# Reviewing a nanobody against a DUF6907 protein

The surface covered by the starting nanobody was rich in glutamates, spread across strands and neighbouring loops and interspersed with serines and aromatic side chains. It belongs to the target, a DUF6907 domain-containing protein from Amycolatopsis sp. HUAS 11-8. All structures and binding outcomes here were computed, and none was checked by experiment.

Target sequence: MTNTIGTAAAAQSPAVLEIAPKRRPYWQAAPCPVWCSAEHTDDAAPVDRNHFSTWSAEMPLTLEAPEISHGAAGAVTAEAAVVEVYLVQHHREIEPRVIVGDQGTREFTLTPAEALELARALTIAAKLATPEVAR

Starting nanobody: QVQLQESGGGLVQAGGSLRLSCAASGNINSRYIMGWYRQAPGKEREFVAGIDLGDTDYADSVKGRFTISRDNAKNTVYLQMNSLKPEDTAVYYCAALHKKRKTYYWGQGTQVTVSS

Structure prediction before any mutation:
């Protein structure tokens, strides 16, 4: 028995769940990148045939207006605006892209190199704004 | 990323009740559908119940017996299981499904055993 996402018919590992490998959809010529555990199905629309990272950073923001969410049963929730950081790669792309944003009209799609440069710029700005504290 | 921890499992006689809890270490928010899955030995993991804001959904085998609920103040999801049957014996997993990224996050599971 191996501790990989592609294997496990009856695993009993107490510290790690072993999930039986999902059949690759007909449109997926290569295995998932090691960072992807998203569900992939045969009926995904072509535009939606993406790998997504398991890892993500999710940062609630205090200065943005809260987001209002409506459920079908009339449920209404006000919650902090959130910025997410994660990887996406369309199945036809050669390399992943870094997403920074709120999953809507305020998303940036960056190459890994652009993401590194943004991180440097953010670090500089934060240090300038924060007296006596390096962050 | 969200991390999940289940509790409340145990041994119970048929016809009895249990309440499972799933504590999240991140903020569960409207970007996630929360749910419960279960896996009996030698079987595939199967859906039990889900909750999206106030909207709930249940597997046919548990409708009317199980109730999923959510306490936002405690960042916790519950599964109230009534009228338990031996067929409900399984490891129960809490799950969070990110709506856009289609990625599941799982707890470590809690054992529920229903004796005749």
């Amino acid at each position: 028995m191996t501790n990989t996402i592609g294997t496990a018919a009856a695993a009993q590992s107490p510290a790690v769940l072993e999930i039986a490998p999902k059949r690759r959809p007909y449109w997926q010529a290569a295995p998932c990148p090691v960072w992807c555990s998203a569900e992939h199905t045969d009926d995904a629309a072509p535009v939606d045939r993406n790998h997504f990272s398991t890892w993500s950073a999710e940062m609630p923001l205090t200065l943005e207006a809260p987001e209002i969410s409506h459920g079908a049963a009339g449920a209404v929730t006000a919650e902090a605006a959130v910025v997410e950081v994660y990887l996406v790669q369309h199945h036809r792309e050669i390399e992943p892209r870094v997403i920074v944003g709120d999953q809507g009209t305020r998303e940036f799609t960056l190459t890994p190199a652009e993401a590194l440069e943004l991180a440097r710029a953010l670090t500089i700005a934060a240090k300038l704004a924060t007296p006596e504290v390096a962050r | 990323q969200v991390q999940l921890q289940e509790s409340g499992g145990g041994l119970v006689q048929a016809g009895g009740s249990l309440r499972l809890s799933c504590a999240a270490s991140g903020n569960i928010n409207s970007r996630y559908i929360m749910g419960w899955y279960r896996q009996a030995p030698g079987k595939e993991r199967e859906f039990v119940a889900g909750i999206d804001l106030g909207d709930t959904d249940y597997a046919d085998s548990v409708k009317g017996r199980f109730t999923i609920s959510r306490d936002n103040a405690k960042n916790t999801v519950y599964l109230q299981m009534n009228s338990l049957k031996p067929e409900d014996t399984a490891v129960y997993y809490c799950a969070a499904l990110h709506k856009k990224r289609k990625t599941y996050y799982w707890g470590q599971g809690t054992q529920v055993t229903v004796s005749s």

Numbering is sequential along each chain rather than following an antibody scheme. Every mutation was in the binder, and each trial was built on and compared with the current lead, initially the starting nanobody.

## Trial 1: Tyr32Arg, Lys100Tyr

Tyr32 in CDR1 packed against and hydrogen-bonded to target Glu58. Lys100 in CDR3 formed a salt bridge with target Glu107, packed on Gln103 and bonded to its backbone. Replacing both was predicted to impair binding severely. No reliable pose emerged, perhaps partly because tyrosine cannot pair charges with Glu107.

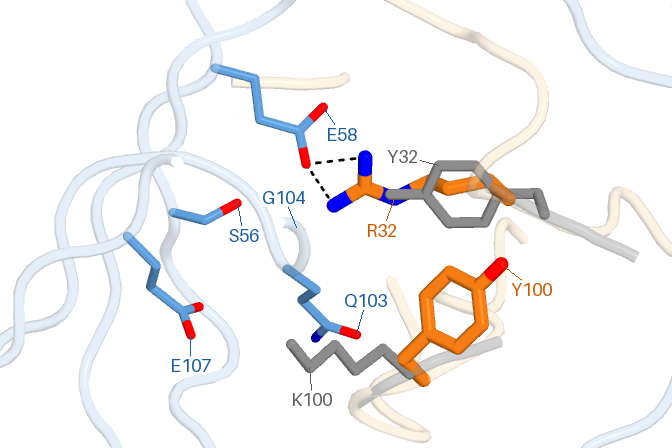
Tyr32Arg and Lys100Tyr near target Glu58, Gln103 and Glu107, with old side chains gray, new ones orange and target residues blue. In every panel, a dashed line is a polar contact in that particular model; some don't hold up in repeat predictions, and the text doesn't count them.

## Trial 2: His98Lys, Thr103Leu

Within CDR3, His98 hydrogen-bonded to target Glu84 and Gln103, while Thr103 only grazed the target around Ala38 and Phe52. Predicted binding was greatly impaired, and the binder could not be placed with confidence. Flexible lysine may not reproduce the hydrogen-bond geometry of histidine's ring.

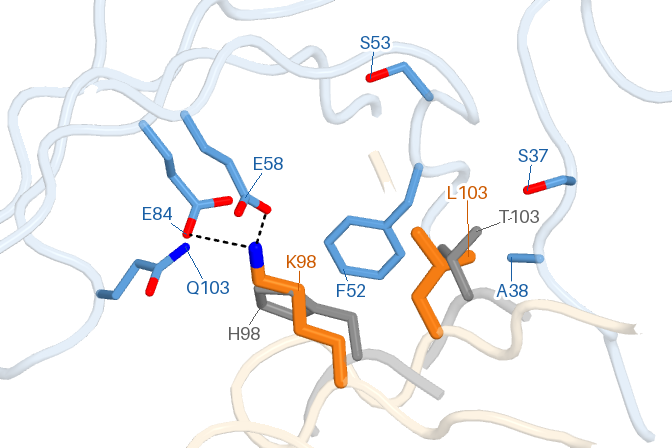
His98Lys and Thr103Leu beside target Ala38, Phe52, Glu84 and Gln103.

## Trial 3: Asp55Ala, His98Gln, Arg101Asn, Tyr104Lys

Arg101 in CDR3 packed on target Phe52 and Tyr86, hydrogen-bonded to Ser56 and formed salt bridges with Glu58 and Glu84. Asp55 in CDR2 bonded to target Ala72's backbone, Tyr104 rested on target Glu39, and His98 bonded to target Glu84 and Gln103. The mutations were predicted to impair binding sharply. The pose was unresolved, but short, neutral asparagine seemed a poor substitute for arginine.

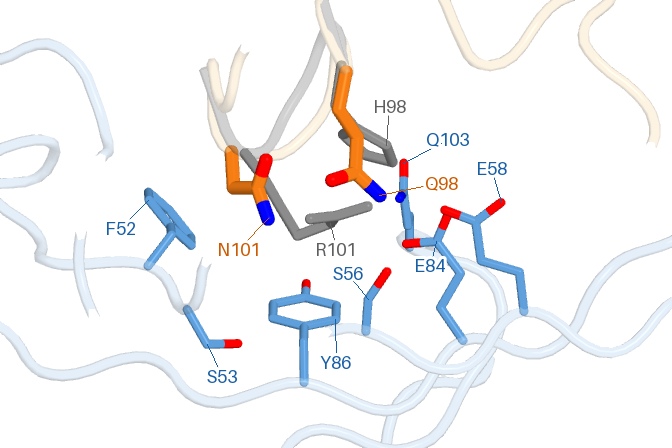
Arg101Asn and His98Gln overlaid on the lead's pose, with target Phe52, Glu58, Glu84 and Tyr86.

## Trial 4: Leu53Gly, His98Arg, Lys100Arg, Thr103Ala

Leu53 in CDR2 packed on target Ser69 and Gly71. His98, Lys100 and Thr103 lay by target Glu84, Glu107 and Ala38, respectively. A large impairment of binding was predicted, without a dependable pose. Added positive charge was evidently not enough on this acidic surface, though no single cause could be isolated.

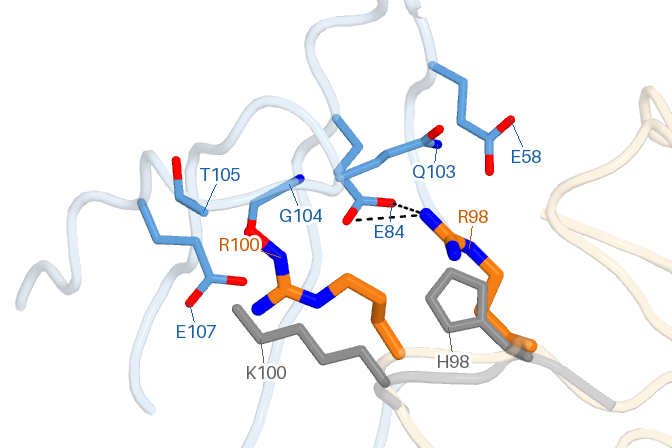
His98Arg and Lys100Arg near target Glu84, Gln103 and Glu107.

## Trial 5: Lys100Tyr, Lys102Tyr

Lys100 paired with target Glu107, whereas Lys102 made a backbone-to-backbone hydrogen bond with target Glu39. The tyrosines were predicted to impair binding heavily, and placement was uncertain. That backbone bond needs no particular side chain, so lost charge or added bulk seemed likelier causes.

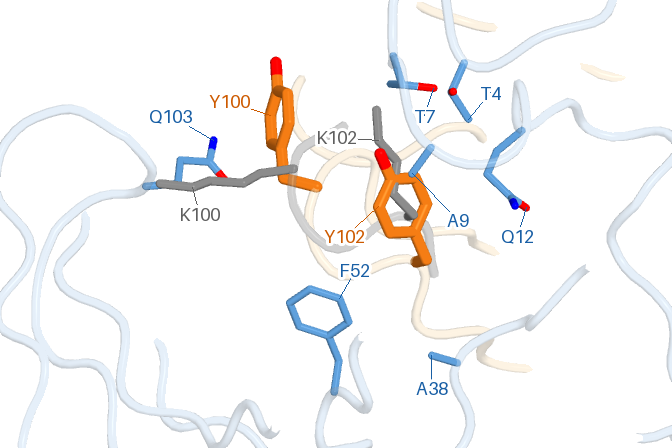
Lys100Tyr and Lys102Tyr with target Ala38, Phe52 and Gln103.

## Trial 6: Asn29Tyr, Leu53Gly, Arg101Lys, Tyr105His

Asn29 in CDR1 brushed target Glu79 and Val82, and Leu53 lay on target Ser69 and Gly71. Arg101 bridged target Glu58 and Glu84, while Tyr105 packed on target Thr54 and bonded to its backbone. Binding was predicted to be badly impaired, with no trustworthy pose. Lysine kept the charge at 101 but lacks arginine's flat, multiply bonding tip, one possible explanation.

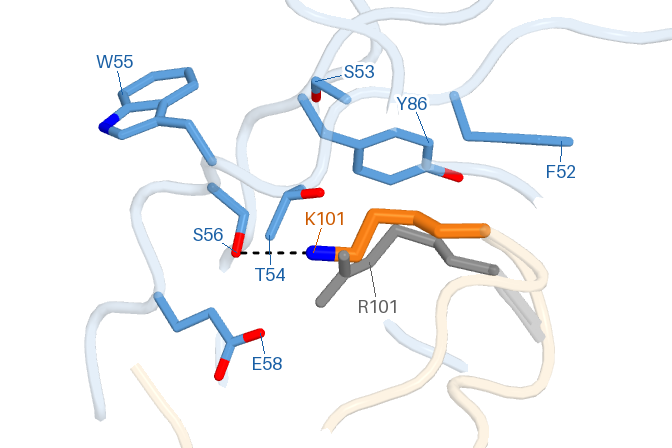
Arg101Lys among target Phe52, Ser56, Glu58 and Tyr86.

## Trial 7: Ser30Lys, Arg31Gln, His98Lys, Lys100Asn

In CDR1, Ser30 hydrogen-bonded to target Ser69 and Glu79, and Arg31 formed a salt bridge with target Glu67. His98 and Lys100 engaged target Glu84 and Glu107. This combination was predicted to impair binding. No convincing pose was found, and the new lysines may have been poorly placed to replace the lost salt bridges.

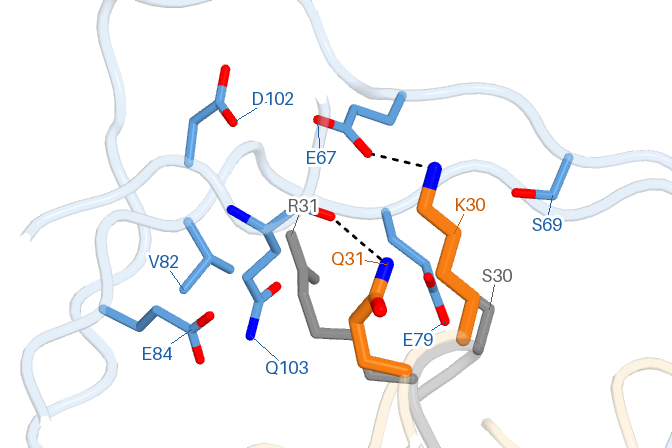
Ser30Lys and Arg31Gln near target Glu67, Ser69 and Glu79.

## Trial 8: His98Arg, Arg101Ile

Both original residues contacted target Glu84, with Arg101 also reaching Glu58. Changing them was predicted to impair binding greatly. The pose remained undefined, suggesting that an arginine at 98 could not stand in for one at 101.

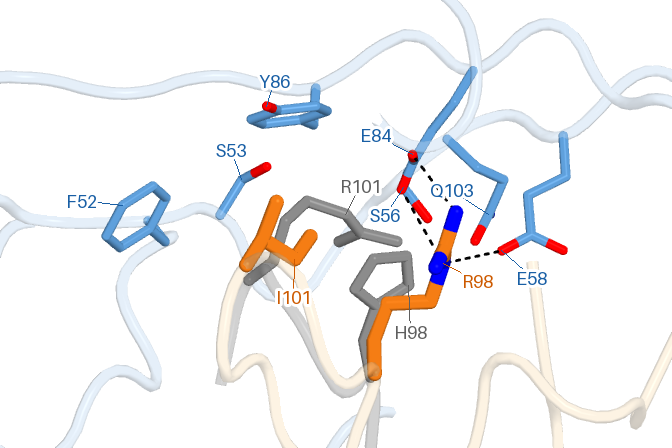
His98Arg and Arg101Ile beside target Phe52, Glu58, Glu84 and Tyr86.

## Trial 9: Arg101Val, Tyr104His

Arg101 touched both aromatic and acidic target residues, and Tyr104 packed on target Glu39. The prediction was severely impaired binding, with no settled placement. Valine offers a greasy surface but probably lacked the reach and charge this site favored.

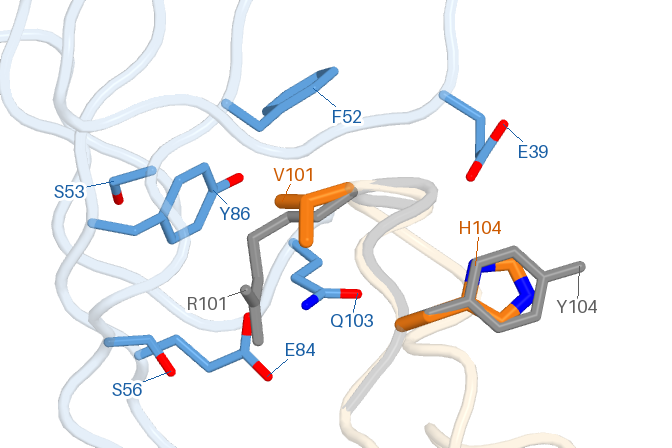
Arg101Val and Tyr104His overlaid on the lead's pose, with target Glu39, Phe52 and Tyr86.

## Trial 10: Lys100Tyr, Thr103Ala

Lys100 engaged target Gln103 and Glu107, while Thr103 made only glancing contacts. This pair was predicted to impair binding drastically and yielded no credible pose. Tyrosine at 100 had now fared poorly with three different partners, making it the likelier culprit.

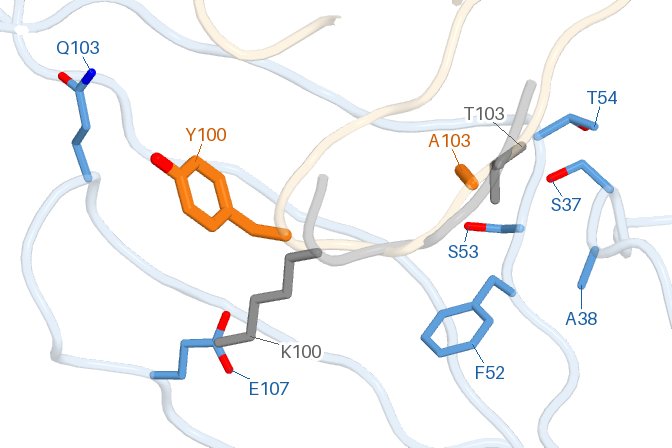
Lys100Tyr and Thr103Ala with target Ala38, Gln103 and Glu107.

## Trial 11: Arg31Trp, Lys100Arg

Arg31 and Lys100 formed salt bridges with target Glu67 and Glu107, respectively. Impaired binding was predicted, and the pose was unreliable. Because position 100 stayed positive, the neutral, bulky tryptophan was the more plausible cause.

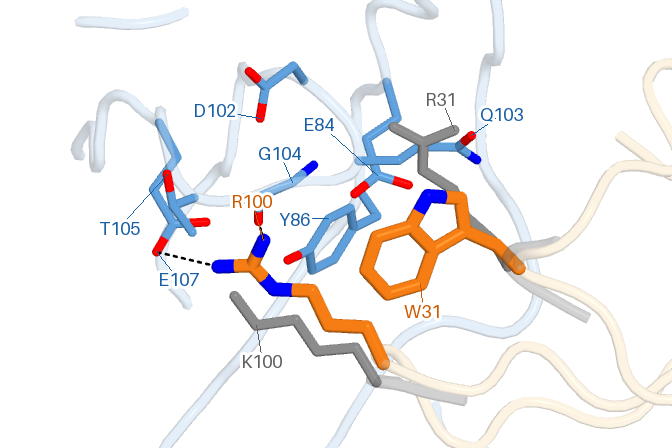
Arg31Trp and Lys100Arg near target Asp102, Gln103 and Glu107.

## Trial 12: Tyr32Met, Leu53Phe

Tyr32 hydrogen-bonded to target Glu58, and Leu53 packed on target Ser69 and Gly71. These mutations were predicted to impair binding strongly, leaving the placement in doubt. Methionine lacks tyrosine's hydroxyl, and phenylalanine may have crowded its site.

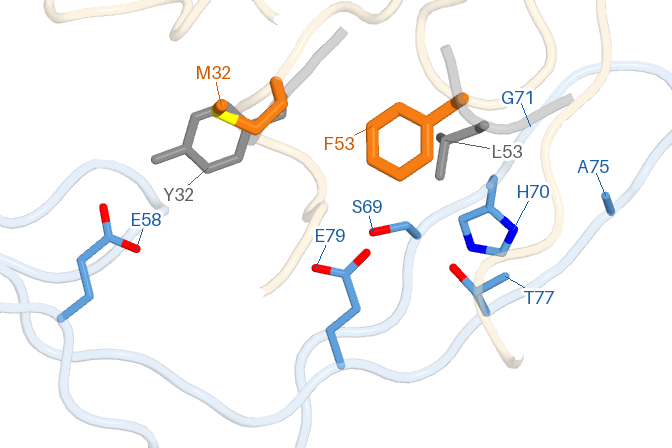
Tyr32Met and Leu53Phe beside target Glu58, Ser69 and Gly71.

## Trial 13: Asp55Thr, Tyr104His

Asp55 packed on target Ala72 and bonded to its backbone, and Tyr104 leaned on target Glu39. The exchange was predicted to impair binding. In a shifted pose, both replacements only skimmed those partners. Arg31 gained packing on target Gln103 and Leu53 a backbone bond with target Ala72, apparently too little to compensate.

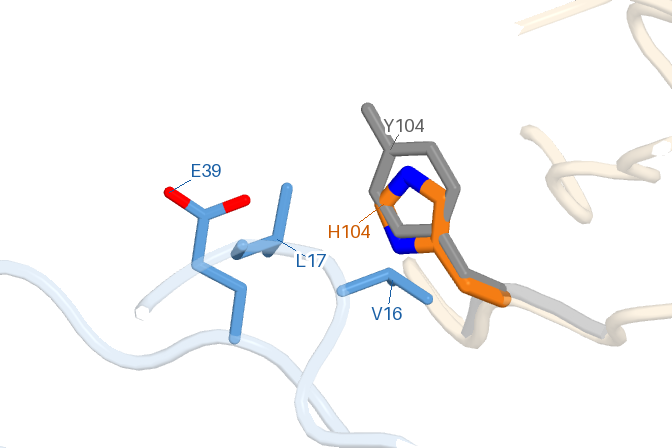
Tyr104His with target Val16, Leu17 and Glu39.

## Trial 14: Met34Val, Leu53Gly, Lys100Arg, Tyr104Arg

Met34 in CDR1 had no steady target contact. Leu53 packed on target Ser69 and Gly71, Lys100 engaged target Gln103 and Glu107, and Tyr104 packed on target Glu39. Together the mutations were predicted to improve binding, and this variant became the current lead.

The pose shifted. Arg104 kept the packing on target Glu39, added a salt bridge to it and bonded to the backbones of target Val16 and Leu17. Arg100 retained the salt bridge and packing but lost the backbone bond, while Val34 and Gly53 made no lasting contact. Framework Tyr37 and Arg45 reached target Leu17 and Ile19, respectively, and Arg31 packed on target Gln103, although Tyr105 lost its packing on target Thr54. Arginine's reach and charge at 104 plausibly helped, but its contribution was not isolated.

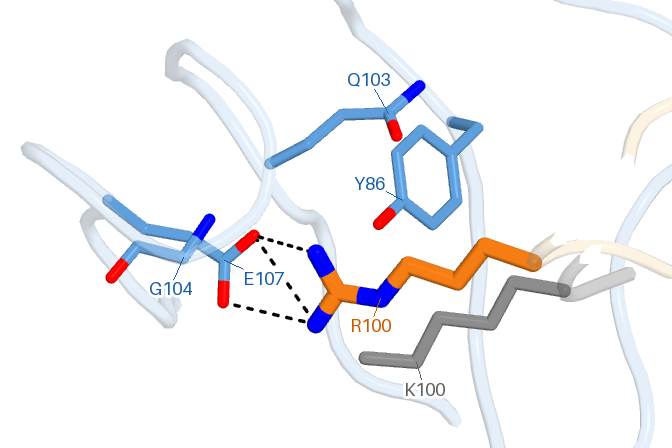
Lys100Arg near target Tyr86, Gln103 and Glu107.

## Trial 15: Ala59Pro, Thr103Val

Ala59 in CDR2 made no steady contact, and Thr103 lightly touched target Ser37, Ala38, Ser53 and Thr54. Predicted binding improved, so both mutations joined the current lead. Val103 packed on target Ala38, Arg101 gained a bond to target Ser53's backbone, and Arg100 stopped packing on target Gln103. Swapping a hydroxyl for a methyl may have suited the nonpolar alanine. Pro59 stayed clear of the target, so contacts did not explain any part it played.

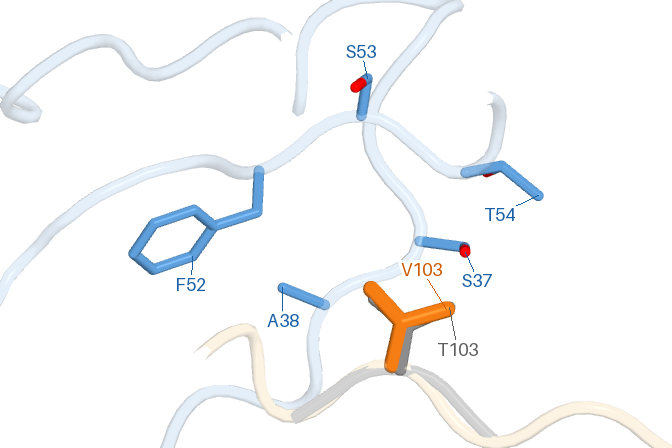
Thr103Val beside target Ser37, Ala38, Phe52 and Thr54.

## Trial 16: Lys99Asn, Arg101Lys

Lys99 in CDR3 had no stable target partner, while Arg101 engaged target Phe52, Ser53, Ser56, Glu58 and Tyr86. The pair was predicted to impair binding severely, and no firm pose resulted. This again suggested that charge alone was insufficient at 101.

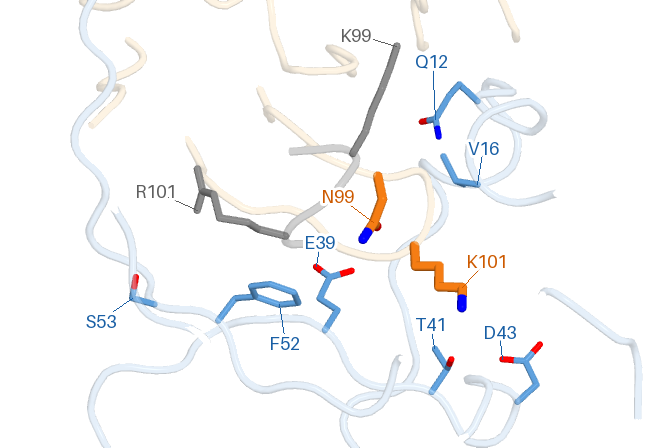
Lys99Asn and Arg101Lys overlaid on the lead's pose, with target Val16, Glu39, Phe52 and Ser53.

## Trial 17: Ile33Lys, Tyr105Thr

Ile33 in CDR1 packed on target Leu17. Tyr105 bonded to target Thr54's backbone and, in this lead, packed on it again. Binding was predicted to be impaired. The pose moved and neither replacement held a contact, while Leu97 lost target Val16 and Arg101 its bond to target Ser53. Lysine probably suited the hydrophobic patch poorly, and threonine may have been too short.

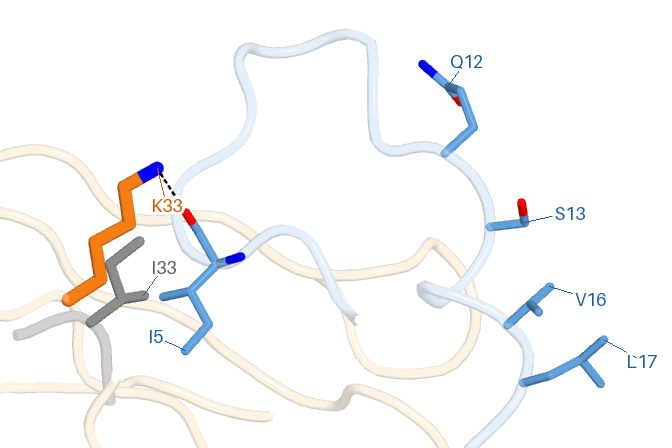
Ile33Lys near target Val16 and Leu17.

## Trial 18: Leu97Asn, Tyr105Thr

Leu97 in CDR3 packed on target Val16, and Tyr105 on target Thr54. A major impairment of binding was predicted, with no assured pose. Polar asparagine likely gave up hydrophobic packing, compounding the loss of the tyrosine.

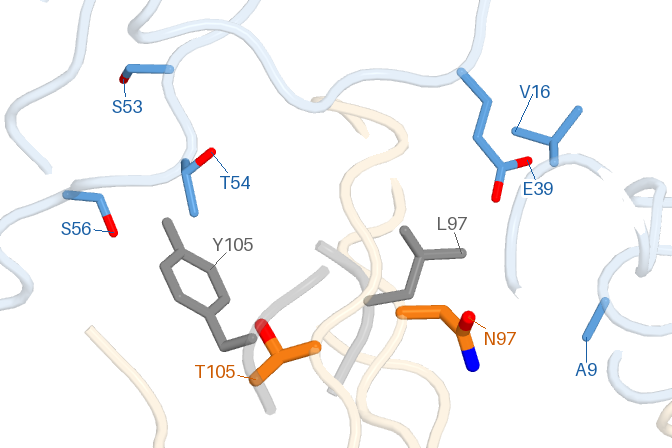
Leu97Asn and Tyr105Thr with target Val16, Thr54 and Ser56.

## What the target favored

The best design came from trial 15 and carried Met34Val, Leu53Gly, Ala59Pro, Lys100Arg, Thr103Val and Tyr104Arg. Its predicted binding was greatly improved over the start, with moderate confidence in the interface.

Final nanobody: QVQLQESGGGLVQAGGSLRLSCAASGNINSRYIVGWYRQAPGKEREFVAGIDGGDTDYPDSVKGRFTISRDNAKNTVYLQMNSLKPEDTAVYYCAALHKRRKVRYWGQGTQVTVSS

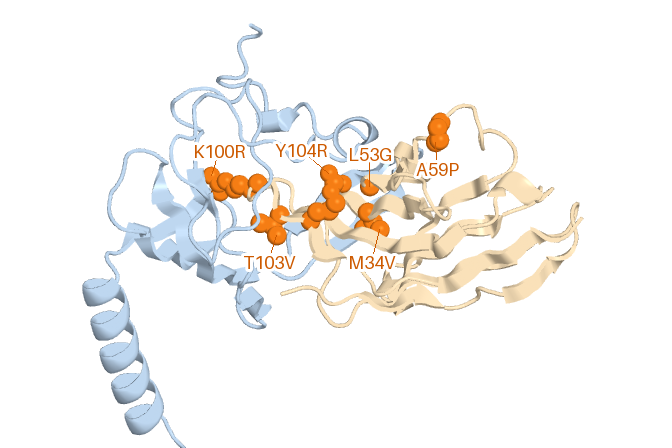
The final complex, with the target pale blue, the binder pale orange and side chains differing from the start as orange spheres.

The predictions favored well-placed positive side chains: binder Arg31 against target Glu67 and Asp102, Arg100 against Glu107, Arg104 against Glu39, and Arg101 against Glu58, Phe52 and Tyr86. Binder Tyr32, His98 and Tyr105 supplied hydrogen-bonding rings for target Glu58, Glu84 and Thr54, while Ser30 bonded to target Glu79.

They also favored nonpolar packing, with binder Ile33, Tyr37, Phe47, Leu97 and Trp106 covering target Val16, Leu17 and Ile19, and binder Val103 meeting target Ala38.

Since mutations always came in groups, individual preferences remained inferences. With that caveat, the predictions argued against replacing binder Tyr32, His98, Tyr105 or Arg101 (even with lysine), removing the charge at 31 or 100, and putting polar side chains at 33 or 97.